# Mutating a minibinder against endoribonuclease YbeY

A tryptophan on a helix of the target, endoribonuclease YbeY from an Actinomycetota bacterium, marked the site occupied by this 63-residue minibinder. The site continued across a strand bearing a phenylalanine and into an acidic loop. All structures here were modeled, and every effect on binding is a computed estimate that has not been tested experimentally.

Target sequence: MNVSGGAPATPVPPSVPTRSEQADVAVDVARYRRLAVEVLTAEGVVGPAELALTFVDEATIAELNRTWLDGDGPTDVLAFPIDDEDDGTPGPRMLGDVIVCPAVAERYATANDRAPHDEIALLVVHGILHVLGHDHLDDDEAQRMRDHEHRHLTTSWDDAWAWGATERMPTP

Starting binder: GYRGEYVKAVAADGKPRVFKVTRPVDVPISDVTVTVDPNDNTKATAKVGDESYAIRYVKPVKR

The predicted pose of the binder on its target:
């Protein structure tokens, strides 16, 4: 059976340029990039769109926290959602940035007897959901966000063993 | 090429707002004047002389 030009056009997947700018914790950059693309796709992001994912050291995330959020000290994840305003600029829809500090994540994971790579995956998903407009301002929003995190981690990170570690109440 | 950079600009209410400016790499961010719309704190212009550059509102969050 010959089918000429029969498949419908496939939507362009979102782009997640991903890089590590730290050496404190080994990070499988390609695995987190794939996770992020899968999360964006599952959340219904269509057409050309871009989200930057960057892993940074503790000093860098502390400076970002101070500069942009007036926060003190380091944190494990920062998200920079960019408003989806059409200003006539051509190119992909710029969703925002997710910045993760693996050193902070590792300390938190270790203190709570969790694998650091699972903690980082949760923070990546959490940051992406914030960029997409999810929040946890009340109990219903928080539960919906945890449900989304649970689904994405089960589907796109680990369907068995690491999921047992993430079935606990999600981190805030 | 082009480069995106986050900036702060003070809105009409006296409070800072965060934006991302995208402009050619040979335009230093220090040359760019960012002006927040007096009627909408989520809108701004980014200019060097008569040249305007893309700018979008950002609402940073942490965990």
């Amino acid at each position: 059976m010959n089918v000429s030009g029969g498949a419908p056009a496939t939507p362009v997947p979102p782009s997640v340029p991903t890089r590590s700018e730290q050496a404190d914790v080994a990070v499988d950059v390609a695995r987190y990039r794939r996770l992020a693309v899968e999360v964006l796709t599952a959340e219904g992001v269509v057409g050309p769109a871009e989200l930057a994912l960057t892993f940074v050291d503790e000093a860098t995330i502390a400076e970002l926290n101070r500069t942009w959020l007036d926060g003190d000290g380091p944190t494990d994840v920062l998200a920079f959602p960019i408003d989806d305003e059409d200003d006539g600029t051509p190119g992909p829809r710029m969703l925002g940035d997710v910045i993760v500090c693996p050193a902070v994540a590792e300390r938190y994971a270790t203190a709570n007897d969790r694998a650091p790579h699972d903690e980082i995956a949760l923070l990546v998903v959490h940051g992406i959901l914030h960029v997409l407009g999810h929040d946890h301002l009340d109990d219903d929003e928080a539960q919906r966000m945890r449900d989304h995190e649970h689904r994405h981690l089960t589907t796109s990170w680990d369907d068995a063993w690491a999921w047992g570690a993430t079935e606990r109440m999600p981190t805030p | 090429g082009y480069r995106g950079e986050y900036v702060k600009a003070v809105a009409a209410d006296g409070k800072p707002r965060v934006f991302k400016v995208t402009r050619p790499v040979d335009v230093p961010i220090s040359d760019v004047t960012v002006t927040v719309d007096p009627n909408d704190n989520t809108k701004a212009t980014a200019k060097v002389g008569d040249e305007s550059y893309a700018i979008r509102y950002v609402k940073p969050v942490k965990r």

In the starting model, the binder's Tyr6, Lys8 and Val18 gathered around the target's Trp68, while its fifth strand and C-terminal tail followed the target from Asp87 back to Asp76. Residues numbered above 63 always belong to the target, and lower numbers are the binder's unless stated otherwise. Each trial was made from, and compared with, the best design so far, called the baseline.

## Trial 1: Y6L and P60L

Tyr6, on the binder's first strand, lay against Trp68 and Phe80 and hydrogen-bonded to Asp97, while Pro60 in the tail rested on Leu69 and Phe80. Changing both to leucine was predicted to weaken binding greatly. The variant could not be placed reliably, and neither mutation could be blamed alone.

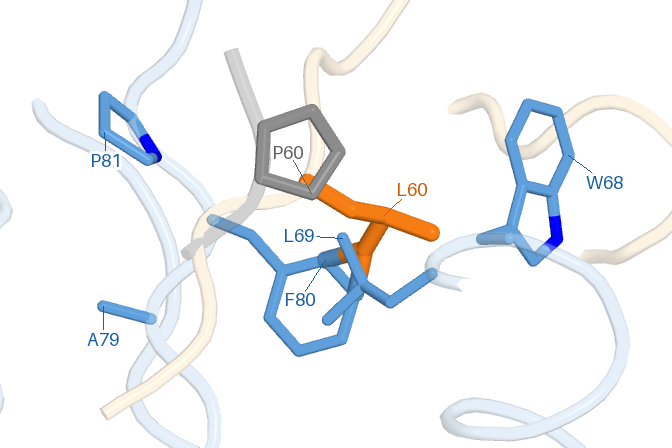
P60L, with the old side chain in gray, the new one in orange, and target residues including Leu69 and Phe80 in blue. These views use one predicted model apiece and draw its polar contacts as dashes; the text goes by what most predictions agree on, which may be fewer bonds.

## Trial 2: R63K

The binder's terminal Arg63 formed a salt bridge with Asp76, touched Val77 and made a backbone hydrogen bond to His136. Lysine was computed to be unfavorable. It kept only the salt bridge, and Val58 lost contact with Ile82, suggesting that arginine offered more than its charge.

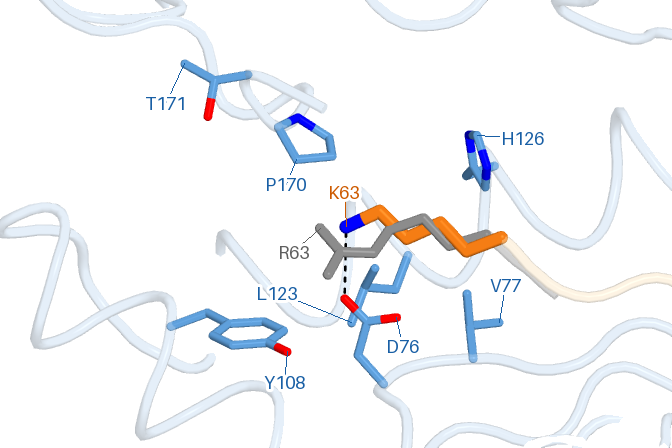
R63K near the target's Asp76, Val77, Leu123 and His126.

## Trial 3: K8E

Lys8, on the first strand, leaned on Trp68, hydrogen-bonded to the Thr67 backbone and paired with Asp70. Reversing its charge was predicted to be strongly deleterious, and no dependable binding mode emerged. Glutamate cannot donate that hydrogen bond and would probably repel Asp70.

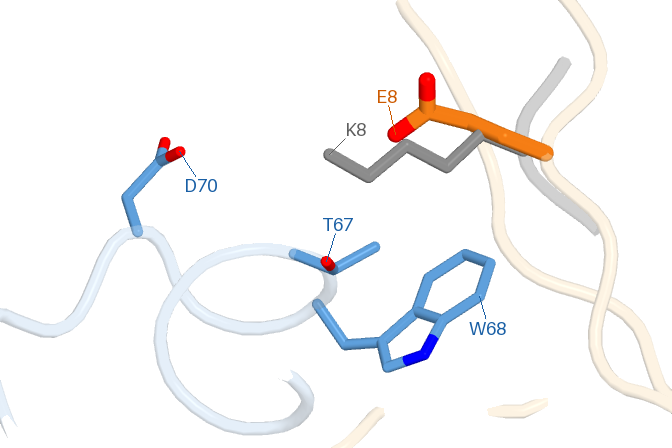
K8E beside the target's Thr67, Trp68 and Asp70.

## Trial 4: Y6H

Histidine replaced the tyrosine spanning the target's Trp68, Phe80 and Asp97. This was predicted to weaken binding sharply, leaving the binder's position uncertain. The smaller, more polar ring presumably could not both cover the aromatic patch and reach the aspartate.

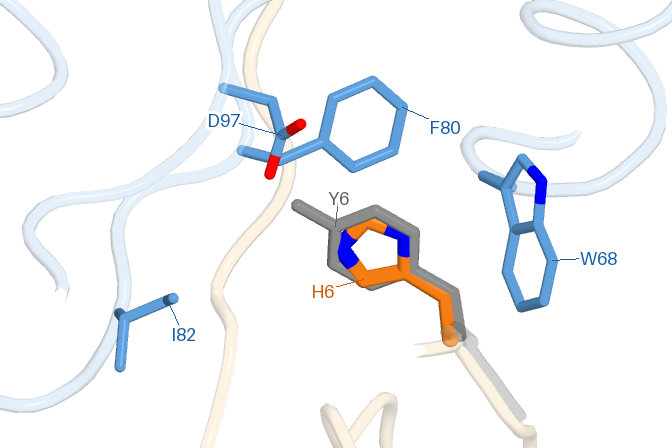
Y6H among the target's Trp68, Phe80, Ile82 and Asp97.

## Trial 5: V48L and K59R

Both positions lay in binder loops, where Val48 had no consistent target contact and Lys59 only grazed Ala79 and Pro81. The pair was predicted to strengthen binding and entered the baseline. Arg59 made a salt bridge with Asp83 and a main-chain hydrogen bond with Pro81, and Arg56 gained a hydrogen bond to the Glu85 backbone. Leu48 found no steady partner, so arginine reaching the acidic loop seemed the likelier cause, though it was not tested alone.

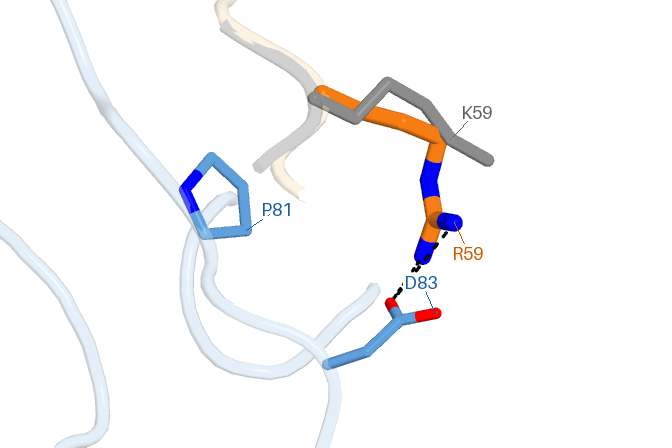
K59R with the target's Pro81 and Asp83.

## Trial 6: R56I and K62R

Arg56, on the fifth strand, lay along Ile82 and Glu85, hydrogen-bonded to the acidic loop's backbone and paired with Asp87. Lys62 in the tail touched Leu69. Together the mutations were computed to be highly unfavorable.

Ile56 contacted Ile82, Asp84 and Asp87 without polar bonds, and Lys43 lost its salt bridge to Glu85. Arg62 kept Leu69 and added a hydrogen bond to Asn65, while Tyr2 reached the target's Glu21, Thr54 and Leu64. The losses at the acidic loop may have outweighed those gains.

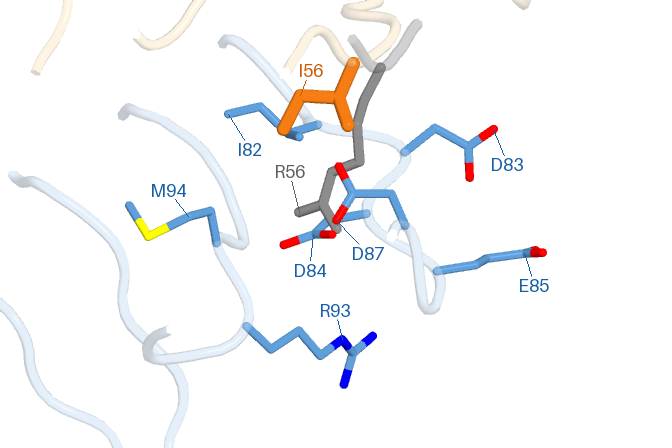
R56I beside target residues including Ile82, Glu85 and Asp87.

## Trial 7: A54K

Ala54, on the fifth strand, just brushed Asp87 and Thr89. Lysine there was predicted to be deleterious. It formed a salt bridge with Asp84, as did Arg56, but Tyr57 stopped packing against Asp83. The added charge perhaps disturbed an existing fit with the loop.

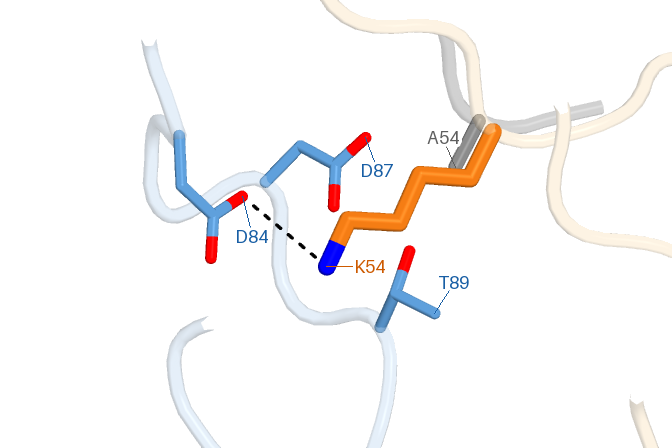
A54K near the target's Asp84, Asp87 and Thr89.

## Trial 8: R56A and R63F

In the baseline, Arg56 held the acidic loop, while Arg63 paired with Asp76 and Glu119 and lay against Leu123 and His126. Replacing both was predicted to weaken binding severely. Ala56 hardly reached the target, whereas Phe63 settled among Val77, Leu78, Ala79, His126 and His130, and Tyr2 made the same contacts as in trial 6. The new packing apparently could not repay the lost salt bridges.

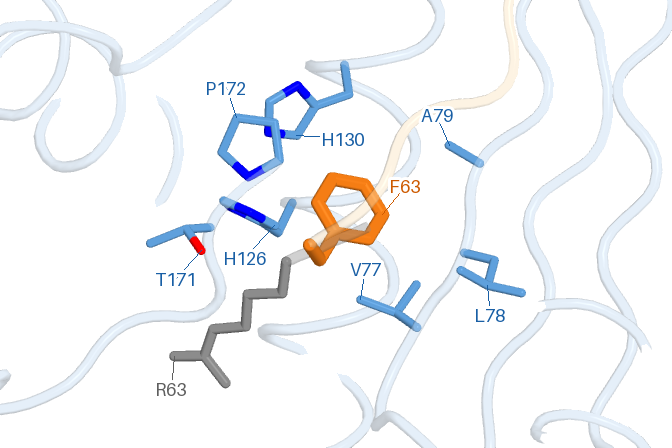
R63F among target residues including Val77, Leu78, His126 and His130.

## Trial 9: V61L and R63K

Val61 joined the tail to Ala79 through a main-chain hydrogen bond and touched His130, and Arg63 bridged Asp76 and Glu119. The double mutation was computed to be very unfavorable and yielded no trustworthy placement. R63K had already fared poorly in the starting design, and the longer leucine may have added crowding.

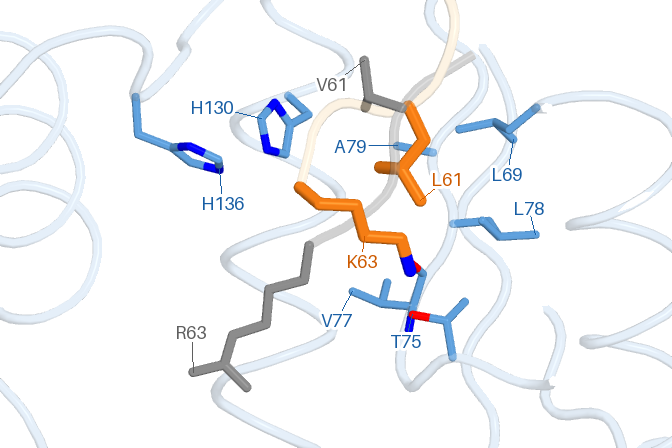
V61L and R63K laid onto the earlier design's pose, near the target's Val77, Ala79, His130 and His136.

## Trial 10: I55Y and V58M

Ile55, on the fifth strand, had no lasting target contact, while Val58 just beyond it sat on Phe80. Enlarging both was predicted to be highly deleterious. The modeled complex was too uncertain for its contacts to explain why.

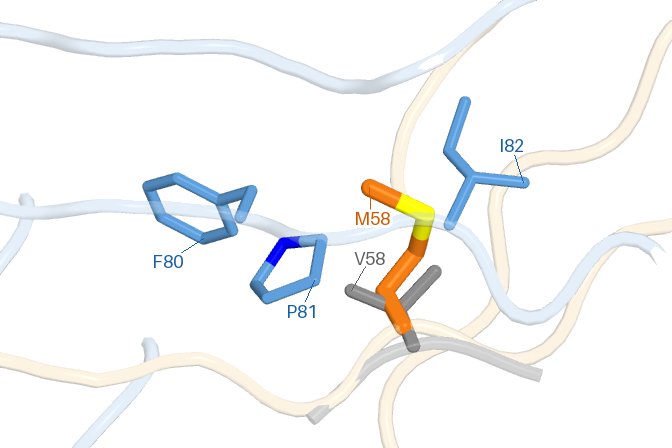
V58M beside the target's Phe80, Pro81 and Ile82.

## Trial 11: K8P

Lys8 still engaged Thr67, Trp68 and Asp70 when proline replaced it. Binding was predicted to weaken markedly. Pro8 retained contact with Trp68 but lost the hydrogen bond and salt bridge, and Lys62 left Leu69. As with glutamate, the missing amine was a plausible cause, and proline may also have distorted the strand.

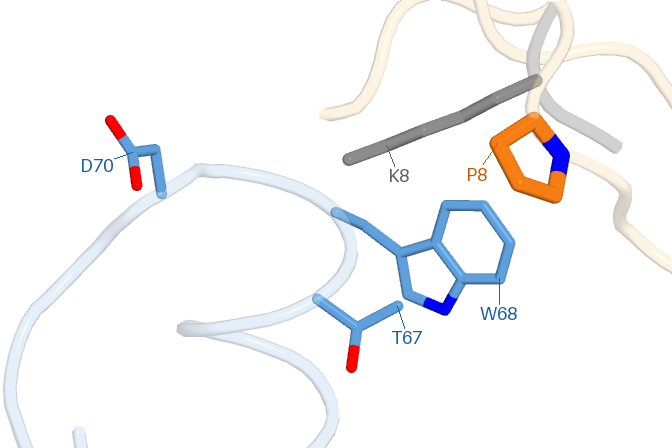
K8P with the target's Thr67, Trp68 and Asp70.

## Trial 12: R56Y and V61A

These mutations removed the arginine paired with Asp87 and shortened the valine lying against Ala79 and His130. The combination was computed to be strongly unfavorable. Tyr56 rested on Ile82 and Met94 without polar bonds, and Ala61 scarcely met the target. The Lys8–Asp70 and Arg63–Glu119 salt bridges also disappeared, suggesting a wider loosening that either mutation could have started.

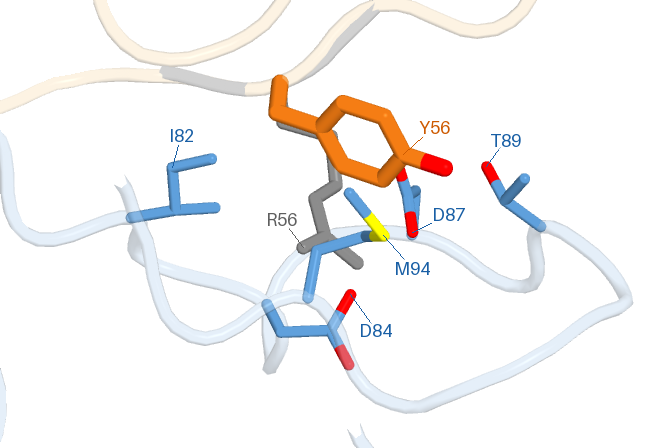
R56Y, with the old binder laid onto the new pose, near the target's Ile82, Asp87 and Met94.

## Trial 13: P16E

Pro16, on the second strand, made no regular contact with the target. Glutamate was predicted to be beneficial and was carried forward. The local contacts did not explain this: Glu16 sat near the like-charged Asp70, and the Lys8–Asp70 and Lys20–Asp97 salt bridges were lost. Tyr2 reached the target's Glu21, Thr54 and Leu64, but it had done so in rejected variants too. Removing proline may simply have suited the strand.

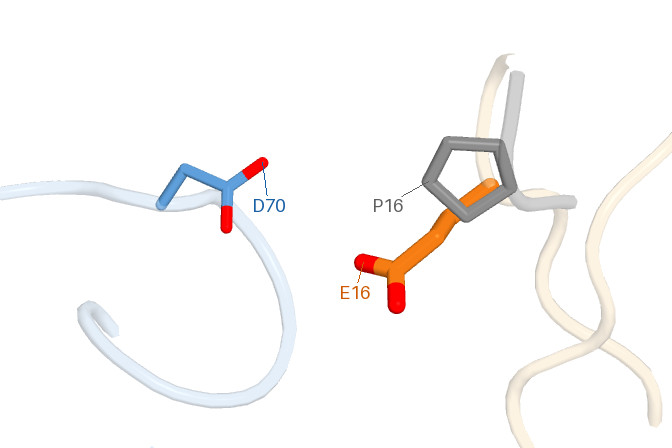
P16E near the target's Asp70.

## Trial 14: R3K and R63V

Arg3, on the first strand, paired with the target's Glu21 close to the target's Arg19, and Arg63 still bridged Asp76 and Glu119. Mutating both was predicted to weaken binding greatly. The binder shifted, leaving Lys3 without a steady partner and Tyr2 without its recent contacts. Val63 touched Val77, Leu78, His126 and His130 and made a backbone hydrogen bond to Arg168. Hydrophobic packing again seemed a poor substitute for the terminal salt bridges, although R3K may have contributed.

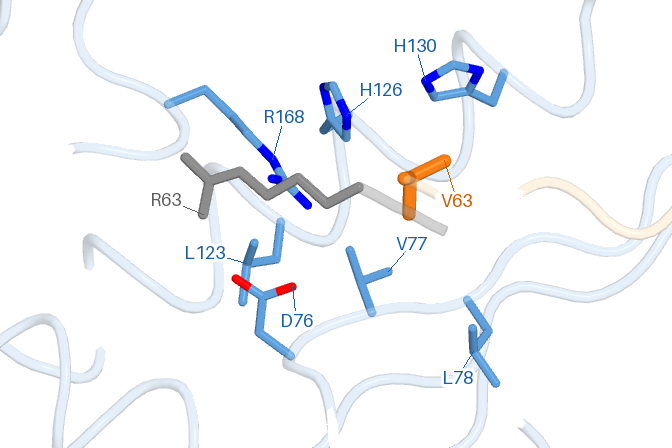
R63V among target residues including Asp76, Val77, His126 and Arg168.

## Trial 15: K20Y

Lys20, on the second strand, touched Ile82 but no longer paired with Asp97. Tyrosine was computed to be favorable and joined the baseline. Its ring covered Ile82 and Met94, and Tyr6 gained a hydrogen bond to the Asp97 backbone, while Tyr2 left the patch around the target's Glu21. An aromatic ring probably suited this nonpolar surface better than an unpaired lysine.

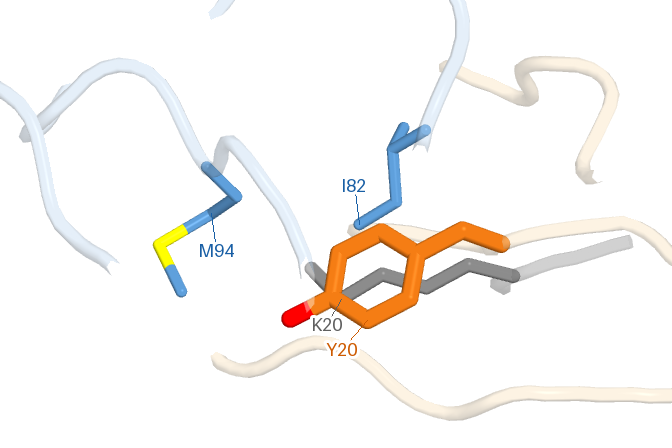
K20Y beside the target's Ile82 and Met94.

## Trial 16: Y6H

Tyr6 now lay against Trp68, Phe80 and Ile82 and hydrogen-bonded to both the side chain and backbone of Asp97. In this setting, histidine was again predicted to be strongly deleterious. It kept only Trp68, supporting the idea that it was too short to span the site.

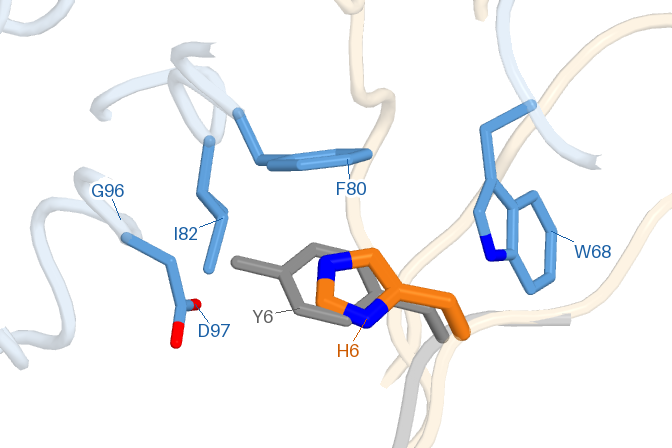
Y6H with the target's Trp68, Phe80, Ile82, Gly96 and Asp97.

## Trial 17: Y6L

Leucine replaced the same tyrosine between the aromatic patch and Asp97, this time without P60L. It was predicted to weaken binding substantially. Leu6 held Trp68 and Phe80 but lost Ile82 and Asp97, so hydrophobicity without tyrosine's reach and hydroxyl appeared insufficient.

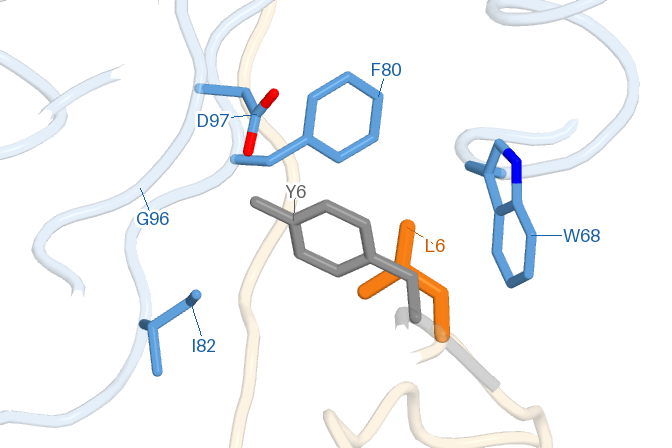
Y6L among the target's Trp68, Phe80, Ile82, Gly96 and Asp97.

## The design carrying P16E, K20Y, V48L and K59R

The best design came from trial 15, and together its mutations were predicted to strengthen binding greatly over the start, with a confidently modeled interface.

Final binder: GYRGEYVKAVAADGKERVFYVTRPVDVPISDVTVTVDPNDNTKATAKLGDESYAIRYVRPVKR

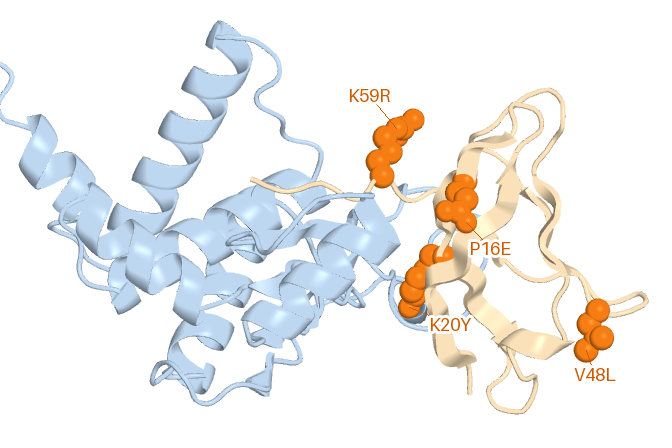
The whole final complex, with the target in pale blue, the binder in pale orange, and side chains that differ from the start as orange spheres.

## What this target wants from a binder

Around the target's Trp68 and Phe80, the predictions favored tyrosine at binder position 6, combining aromatic packing with hydrogen bonds to Asp97, and lysine at 8, reaching the Thr67 backbone. They also preferred tyrosine at 20, over Ile82 and Met94, and glutamate to proline at 16, for unclear reasons.

Along the acidic loop, they favored arginines at 56 and 59, though both were tested only in paired mutations. The best models retained Val58, Pro60 and Val61 as compact nonpolar contacts, with main-chain hydrogen bonds from Tyr57 to Asp83 and from Val61 to Ala79. They ended in Arg63, which reached both Asp76 and Glu119.

The predictions argued against histidine or leucine at 6, glutamate or proline at 8 and, less directly, resizing the tail valines or exchanging Arg56 or Arg63 for hydrophobic residues. Positive charge alone was not enough: lysine at 54 or 63 formed a salt bridge and was still computed to be unfavorable.